Target, endoribonuclease YbeY from Planctomycetaceae: MPTSENDSIEIIDEQNVYKIDHACLLISINRILEHQQVAEAELSIVLLDNAAIHQWNRDTLEHDFPTDVITFALNDPDFPRGNNRLEGELLVSVEMAVQLSKEVGWAVEQECTLYVLHGILHLLGYDDLNEADQLKMRKKEREVLLHLGIHPNPQDDRWAGL

Starting design, a 70-residue minibinder: MATVKEVKRKLFRILLELEKILEDVQELEDPEVREELVEEVRALILAVARLIFPGGGAYHSRGRGGQRAR

Predicted structure:
């Protein structure tokens, strides 16, 4: 795939809560990037437990929210870039994915894919600061997941009203 | 030739290690040593984070996008 030739996607696994399938996650990430027409990506995906991501949130963001993903954009905002280049670091809580996947009824890897997708959409300029932006983000997340063949459980109310 | 992006990536790797050190420091038994090192390591974390993200360019998400209806 042309996007995989120019991509540098690294998974840095720093948690021991769940033995997550890195290859499955990488396949999903590459499919997301292809669907979004990203020509070149340099991404690090750091897999954490809840205590670690909470510490990151407190140490770097001044907030203490329950968090499934933190997204750090590495791009210089003053450098123009095409919509085809993506650079950033994603911190993903695998522990949160374990908890949520049990509640909503799908695989831990599928929940982690949603968290990574959320971070990628932030890097692409989507936002979720208000209700209207949250709706746009959630609609795009569903669109991409369905394109990947990932189907939310009908009982998962995160997708209600879309 | 080193680029700004390459330097920031290396600084991000340092930030990862500092967070791991902070986890270990919080497990120290001596409370006086523990509290002092927690404070100092957090100061280092903040300093490195500001080198990478001087304008605070991080985003985060809450689980379930806020609320779960039950």

The site on YbeY combined a hydrophobic patch (V46, W56, F72, L91), an acidic rim (E10, E42, E87, E89) and a strand edge (V69 to A73) near H118 and H122. The binder's first helix covered the patch and rim, its second passed target D59, and a short strand paired with the target's edge. Nothing was made or assayed, so all structures and outcomes are computed.

## Variant 1

The changes were R9→A/L15→M/G57→Y/A69→Y. In the first helix, R9 had formed a salt bridge with target E42 and L15 had contacted target W56. Loop residue G57 had grazed the target strand, and A69 had no steady partner. Predicted affinity was far lower, and the starting design remained the working design. The binder could not be placed reliably, leaving the cause unresolved.

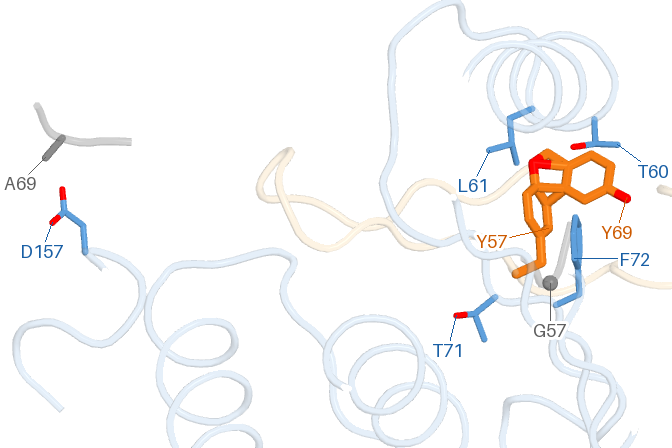
G57→Y and A69→Y with target T60, L61, T71, F72 and D157; old side chains are gray, new ones orange and target residues blue. In every panel, a dashed line is a polar contact in that particular model; the text counts only contacts that most of the models share.

## Variant 2

E19→N/Y59→R altered a helix residue contacting target Q55, W56 and D59, and a strand residue against target T71 and H122. The pair was predicted to be tolerated but was not kept. Although the binder shifted, its hydrogen bonds to target Q55 and T71 survived, which may explain the tolerance.

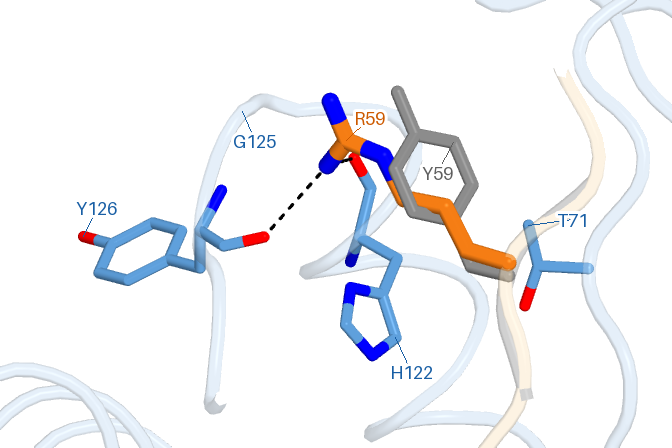
Y59→R with target T71 and H122.

## Variant 3

In K5→R/E19→Q/R42→F/Y59→W, the old K5 had paired with target E42 and E87, E19 and R42 had met target D59, and Y59 had bonded to target T71. The set was predicted to weaken binding. The binder shifted, W59 moved onto target L61, H63 and F72, and F42 could not maintain the second helix's salt bridge, a possible cost.

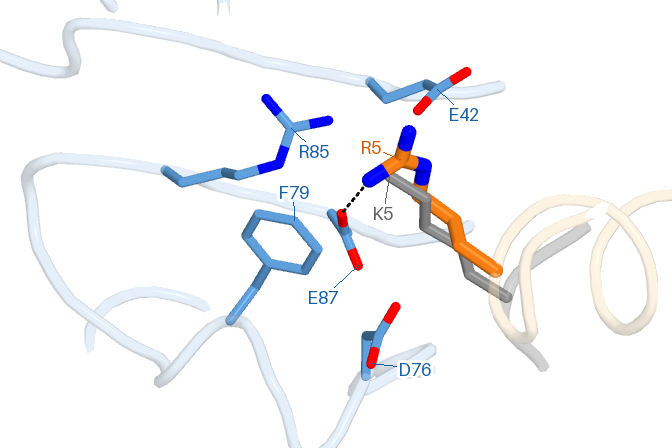
K5→R with target E42, R85 and E87.

## Variant 4

L16→W/E23→L changed the first helix, where L16 had rested on target V46 and W56 and E23 had skimmed target A52 and Q55. This was a poorer predicted binder, with no dependable placement. Tryptophan may have been too large for the leucine's space.

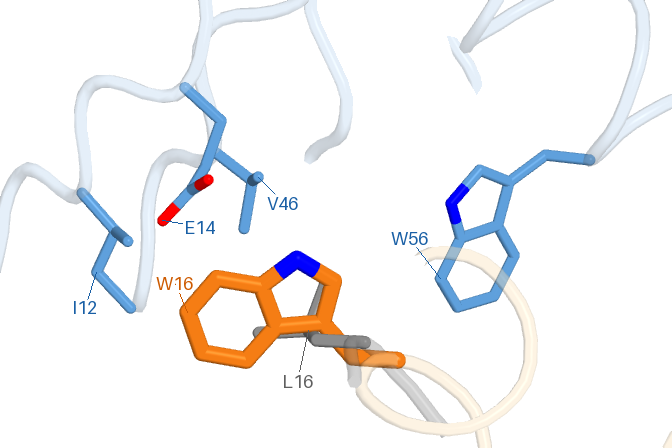
L16→W with target V46 and W56.

## Variant 5

F12→W/R13→W/L16→R/A69→V replaced F12 and L16 on the hydrophobic patch, R13 between target E10 and E89, and the unengaged A69. It was predicted to be severely damaging, and the binding position became uncertain. Crowding, charge on a hydrophobic surface and lost salt bridges were all plausible causes.

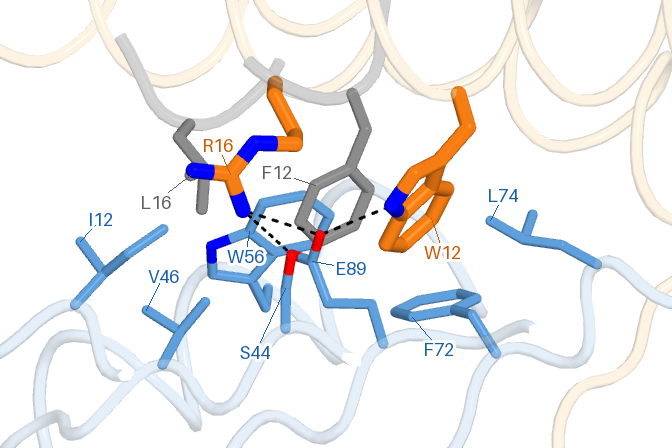
F12→W and L16→R with target V46, W56 and F72.

## Variant 6

R9→H/E23→A/R42→M/R64→T replaced the arginines paired with target E42 and D59, the peripheral E23, and R64, which had contacted target L100 and R158. Predicted affinity was lower. No reliable complex emerged, but removing positive charge probably suited this acidic site poorly.

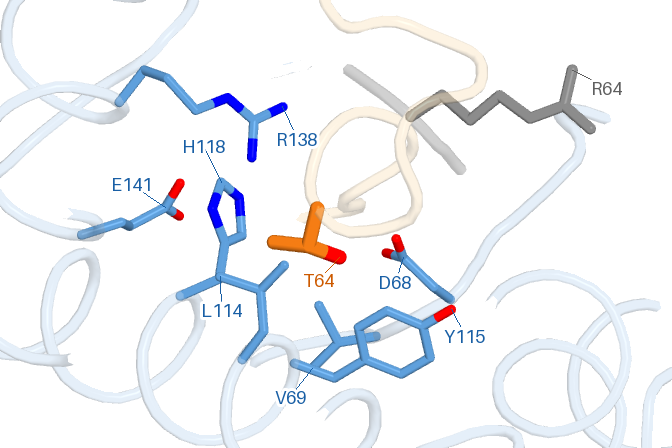
R64→T, overlaid on the earlier design's pose, with target D68, Y115 and R138.

## Variant 7

A49→F enlarged a second-helix residue that had only brushed target T60. The change was predicted to strengthen binding and entered the working design. F49 lay against target T60 and F72, apparently extending the hydrophobic interface enough to outweigh contacts lost by binder R9 and H60.

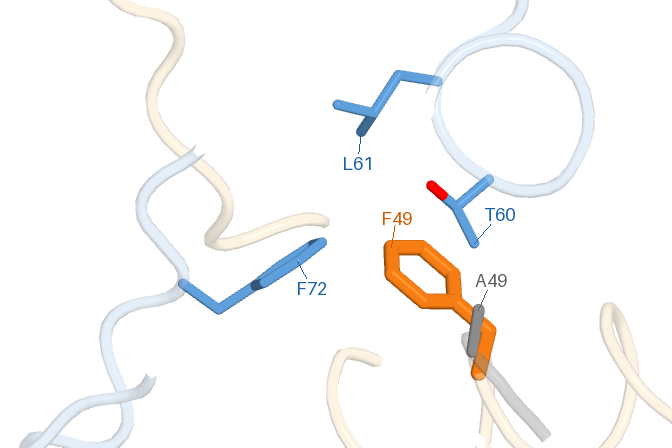
A49→F with target T60, L61 and F72.

## Variant 8

Before K5→V/H60→W, K5 had paired with target E87 near the like-charged R85, and strand residue H60 had contacted target L61. This better predicted binder became the working design. V5 met target L74 and E87, while W60 paired with the backbone of target T71, covered A73 and hydrogen-bonded to H122. Added nonpolar contact at either position could have helped.

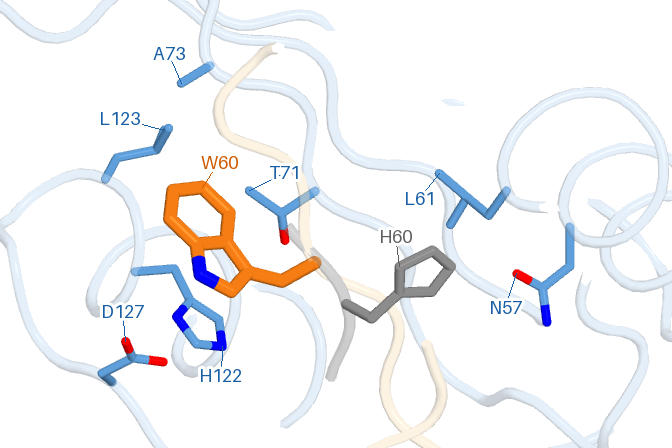
H60→W with target T71, A73 and H122.

## Variant 9

E23→R/Y59→W changed a residue at the fringe of target A52 and Q55 and another resting on target L61 and F72. Predicted affinity was similar, and neither was retained. W59 kept the tyrosine's partners, while a new salt bridge from R23 to target D49 brought no evident net benefit.

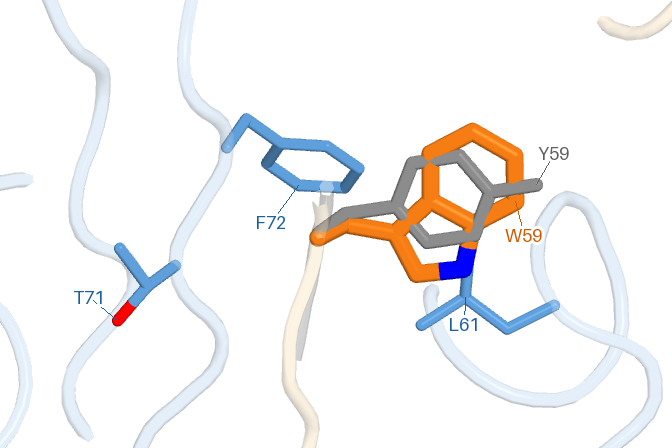
Y59→W with target L61, T71 and F72.

## Variant 10

In I45→S/F53→W/R62→Y/G63→W, the old I45 and G63 had been marginal, F53 had contacted target F72, and R62 had bonded to target D68, V69, H118 and E141. The combination was predicted to be damaging. The binder shifted and both tryptophans gained partners, but Y62 moved to target P66 and M96. Losing the arginine's polar network may have outweighed those gains.

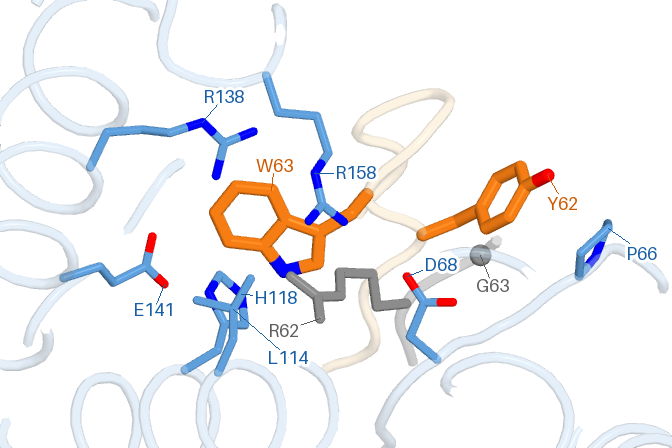
R62→Y and G63→W, with the old binder overlaid on the new pose, near target P66, D68 and E141.

## Variant 11

E19→M replaced a glutamate that had hydrogen-bonded to target Q55 and lain against W56 and the acidic D59. Predicted binding was essentially unchanged, and the working design stood. M19 contacted only target W56, so relief of charge repulsion may have balanced the lost hydrogen bonds.

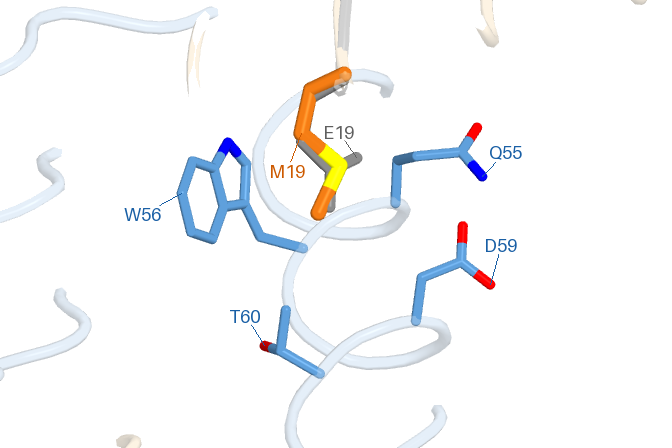
E19→M with target Q55, W56 and D59.

## Variant 12

R9→E/A58→V altered R9, by then loosely associated with the acidic rim, and A58, whose backbone had paired with target A73. It was predicted to weaken binding greatly, and no trustworthy placement resulted. Glutamate was plausibly repelled by the rim, although branched valine could also have disturbed the pairing.

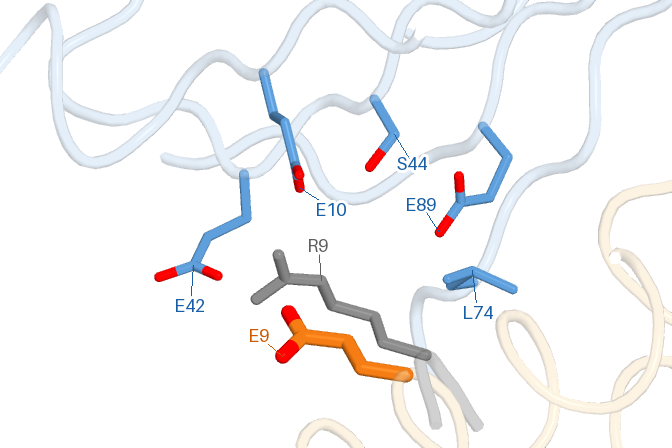
R9→E, overlaid on the earlier design's pose, with target E10, E42 and E89.

## Variant 13

F49→A/W60→Y changed the rings contacting target T60 and F72, and target T71, A73 and H122, respectively. A poorer predicted binder resulted. In the shifted complex, A49 scarcely reached the target and Y60 turned toward target L61, H63, F65 and I70. Lost backbone pairing and reduced coverage of target F72 were likely contributors.

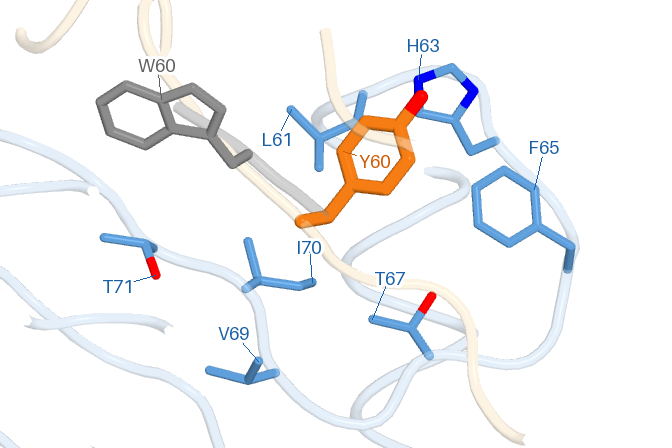
W60→Y with target L61, H63, F65 and I70.

## Variant 14

E19→M/G66→S changed the glutamate beside target Q55, W56 and D59 and a loop glycine close to target D68 and R138. It was predicted to be tolerated but was not adopted. M19 contacted target Q55 and W56, while S66 had no steady partner. New contacts elsewhere may have offset bonds lost by binder R62.

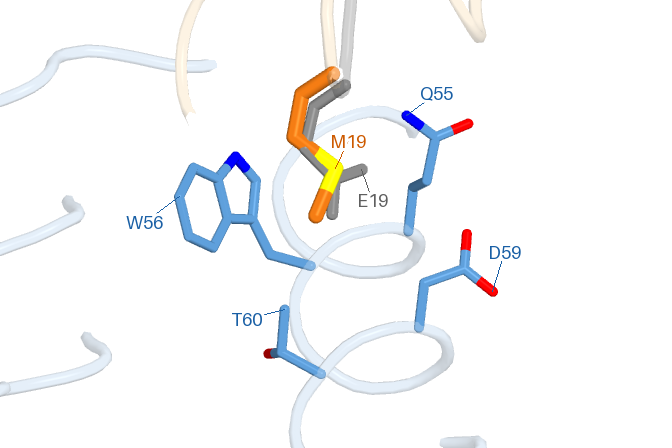
E19→M with target Q55, W56, D59 and T60.

## Variant 15

L15→Y/L16→W/I45→R/A58→F enlarged both leucines on target W56, an isoleucine near target D59 and T60, and the alanine paired with target A73. Predicted affinity was much lower. The binder could not be positioned with confidence, and crowding was a plausible cause, as with the earlier L16→W.

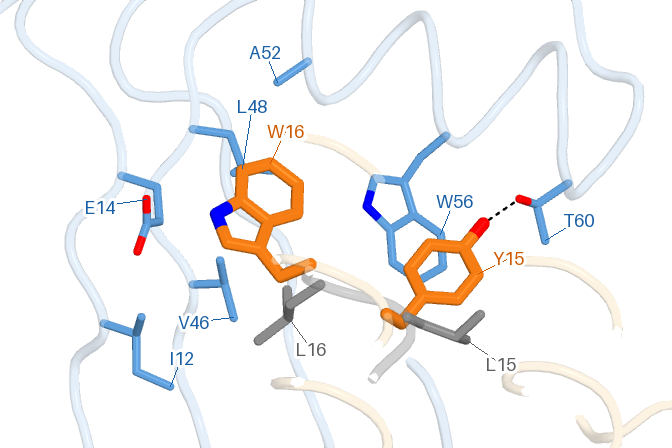
L16→W and L15→Y with target V46, A52 and W56.

## Variant 16

The changes were E19→M/A58→G/R64→E/Q67→V. E19 had contacted target Q55, W56 and D59, A58 had paired with target A73, R64 had engaged target P66, M96, L100 and E103, and Q67 had been free. The set was predicted to be advantageous and became the working design. M19 lay against target Q55 and W56, G58 kept the backbone pairing, E64 met target F65, and V67 stayed free. Binder F49 also reached target L61. Since E19→M alone had been neutral, the gain probably involved the other changes.

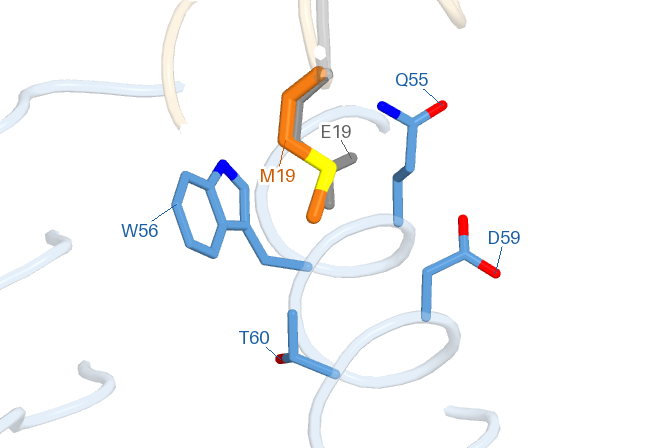
E19→M beside target Q55, W56 and D59.

## Variant 17

R70→I replaced the terminal residue, which had contacted target R158. Predicted affinity stayed level, and R70 was retained. I70 reached target D68, Y115 and H118 while binder R62 lost its packing against that histidine, suggesting an even exchange.

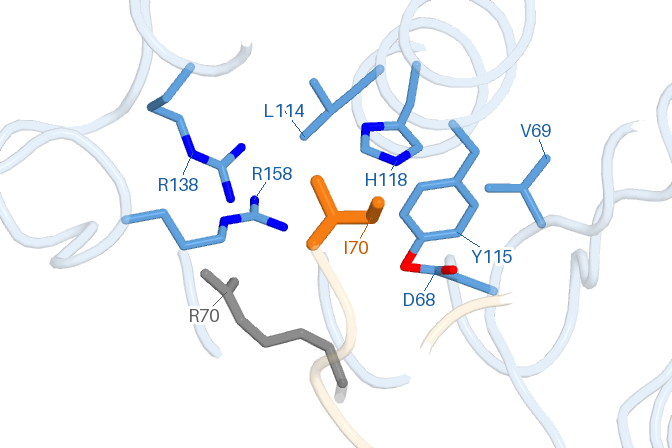
R70→I, with the old binder overlaid on the new pose, near target D68, Y115 and H118.

## Variant 18

R13→N/G66→Y replaced the arginine bonded to target E10, E89 and S44, and a glycine grazing target D128. The pair was predicted to weaken binding. Y66 reached target P66, but N13 had no steady partner, making the lost salt bridges the likelier cause.

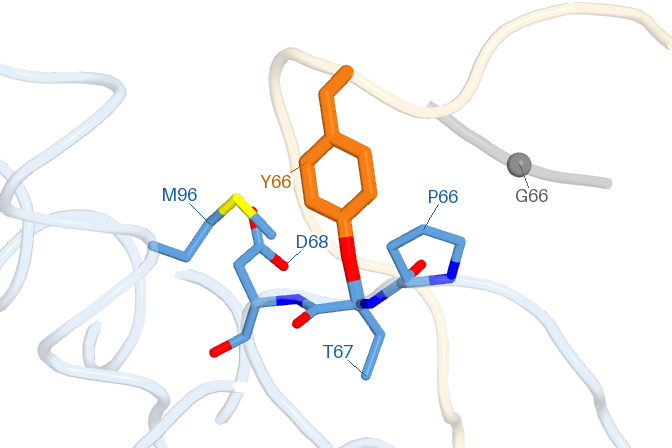
G66→Y, with the old binder overlaid on the new pose, near target P66, T67 and D68.

## Variant 19

V5→K restored the starting residue where valine had contacted target L74 and E87. Predicted affinity was lower. K5 regained its salt bridge with target E87 but did not contact L74, suggesting that nonpolar contact mattered more here.

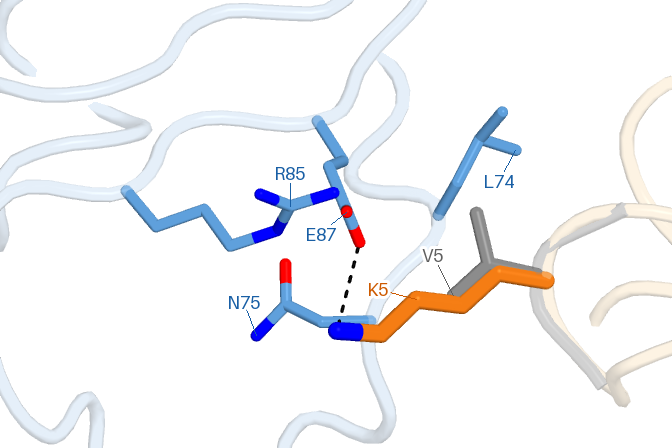
V5→K with target L74, R85 and E87.

## Final design

Variant 16 was the best overall and a far better predicted binder than the start, carrying K5→V/E19→M/A49→F/A58→G/H60→W/R64→E/Q67→V.

Final sequence: MATVVEVKRKLFRILLELMKILEDVQELEDPEVREELVEEVRALILAVFRLIFPGGGGYWSRGEGGVRAR

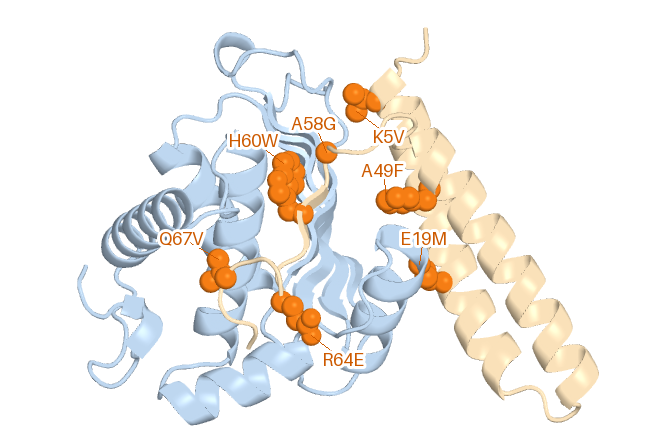
The final complex, with the target pale blue, the binder pale orange and side chains differing from the start as orange spheres.

The predictions favored a binder that covers YbeY's hydrophobic patch with F12, L15 and L16, and extends that surface with an aromatic ring at 49 and a small nonpolar residue at 5. Those two additions were supported by single changes. Combined changes pointed, less firmly, to arginine at 13 for the acidic rim, a small residue at 58 and tryptophan at 60 along the target strand, and arginine at 62 near target D68. Binder positions 19, 59 and 70 accepted alternatives. Also judging from combined changes, the features to avoid were bulky or charged replacements for L16, negative charge at 9, and loss of the salt bridges at 13 and 62.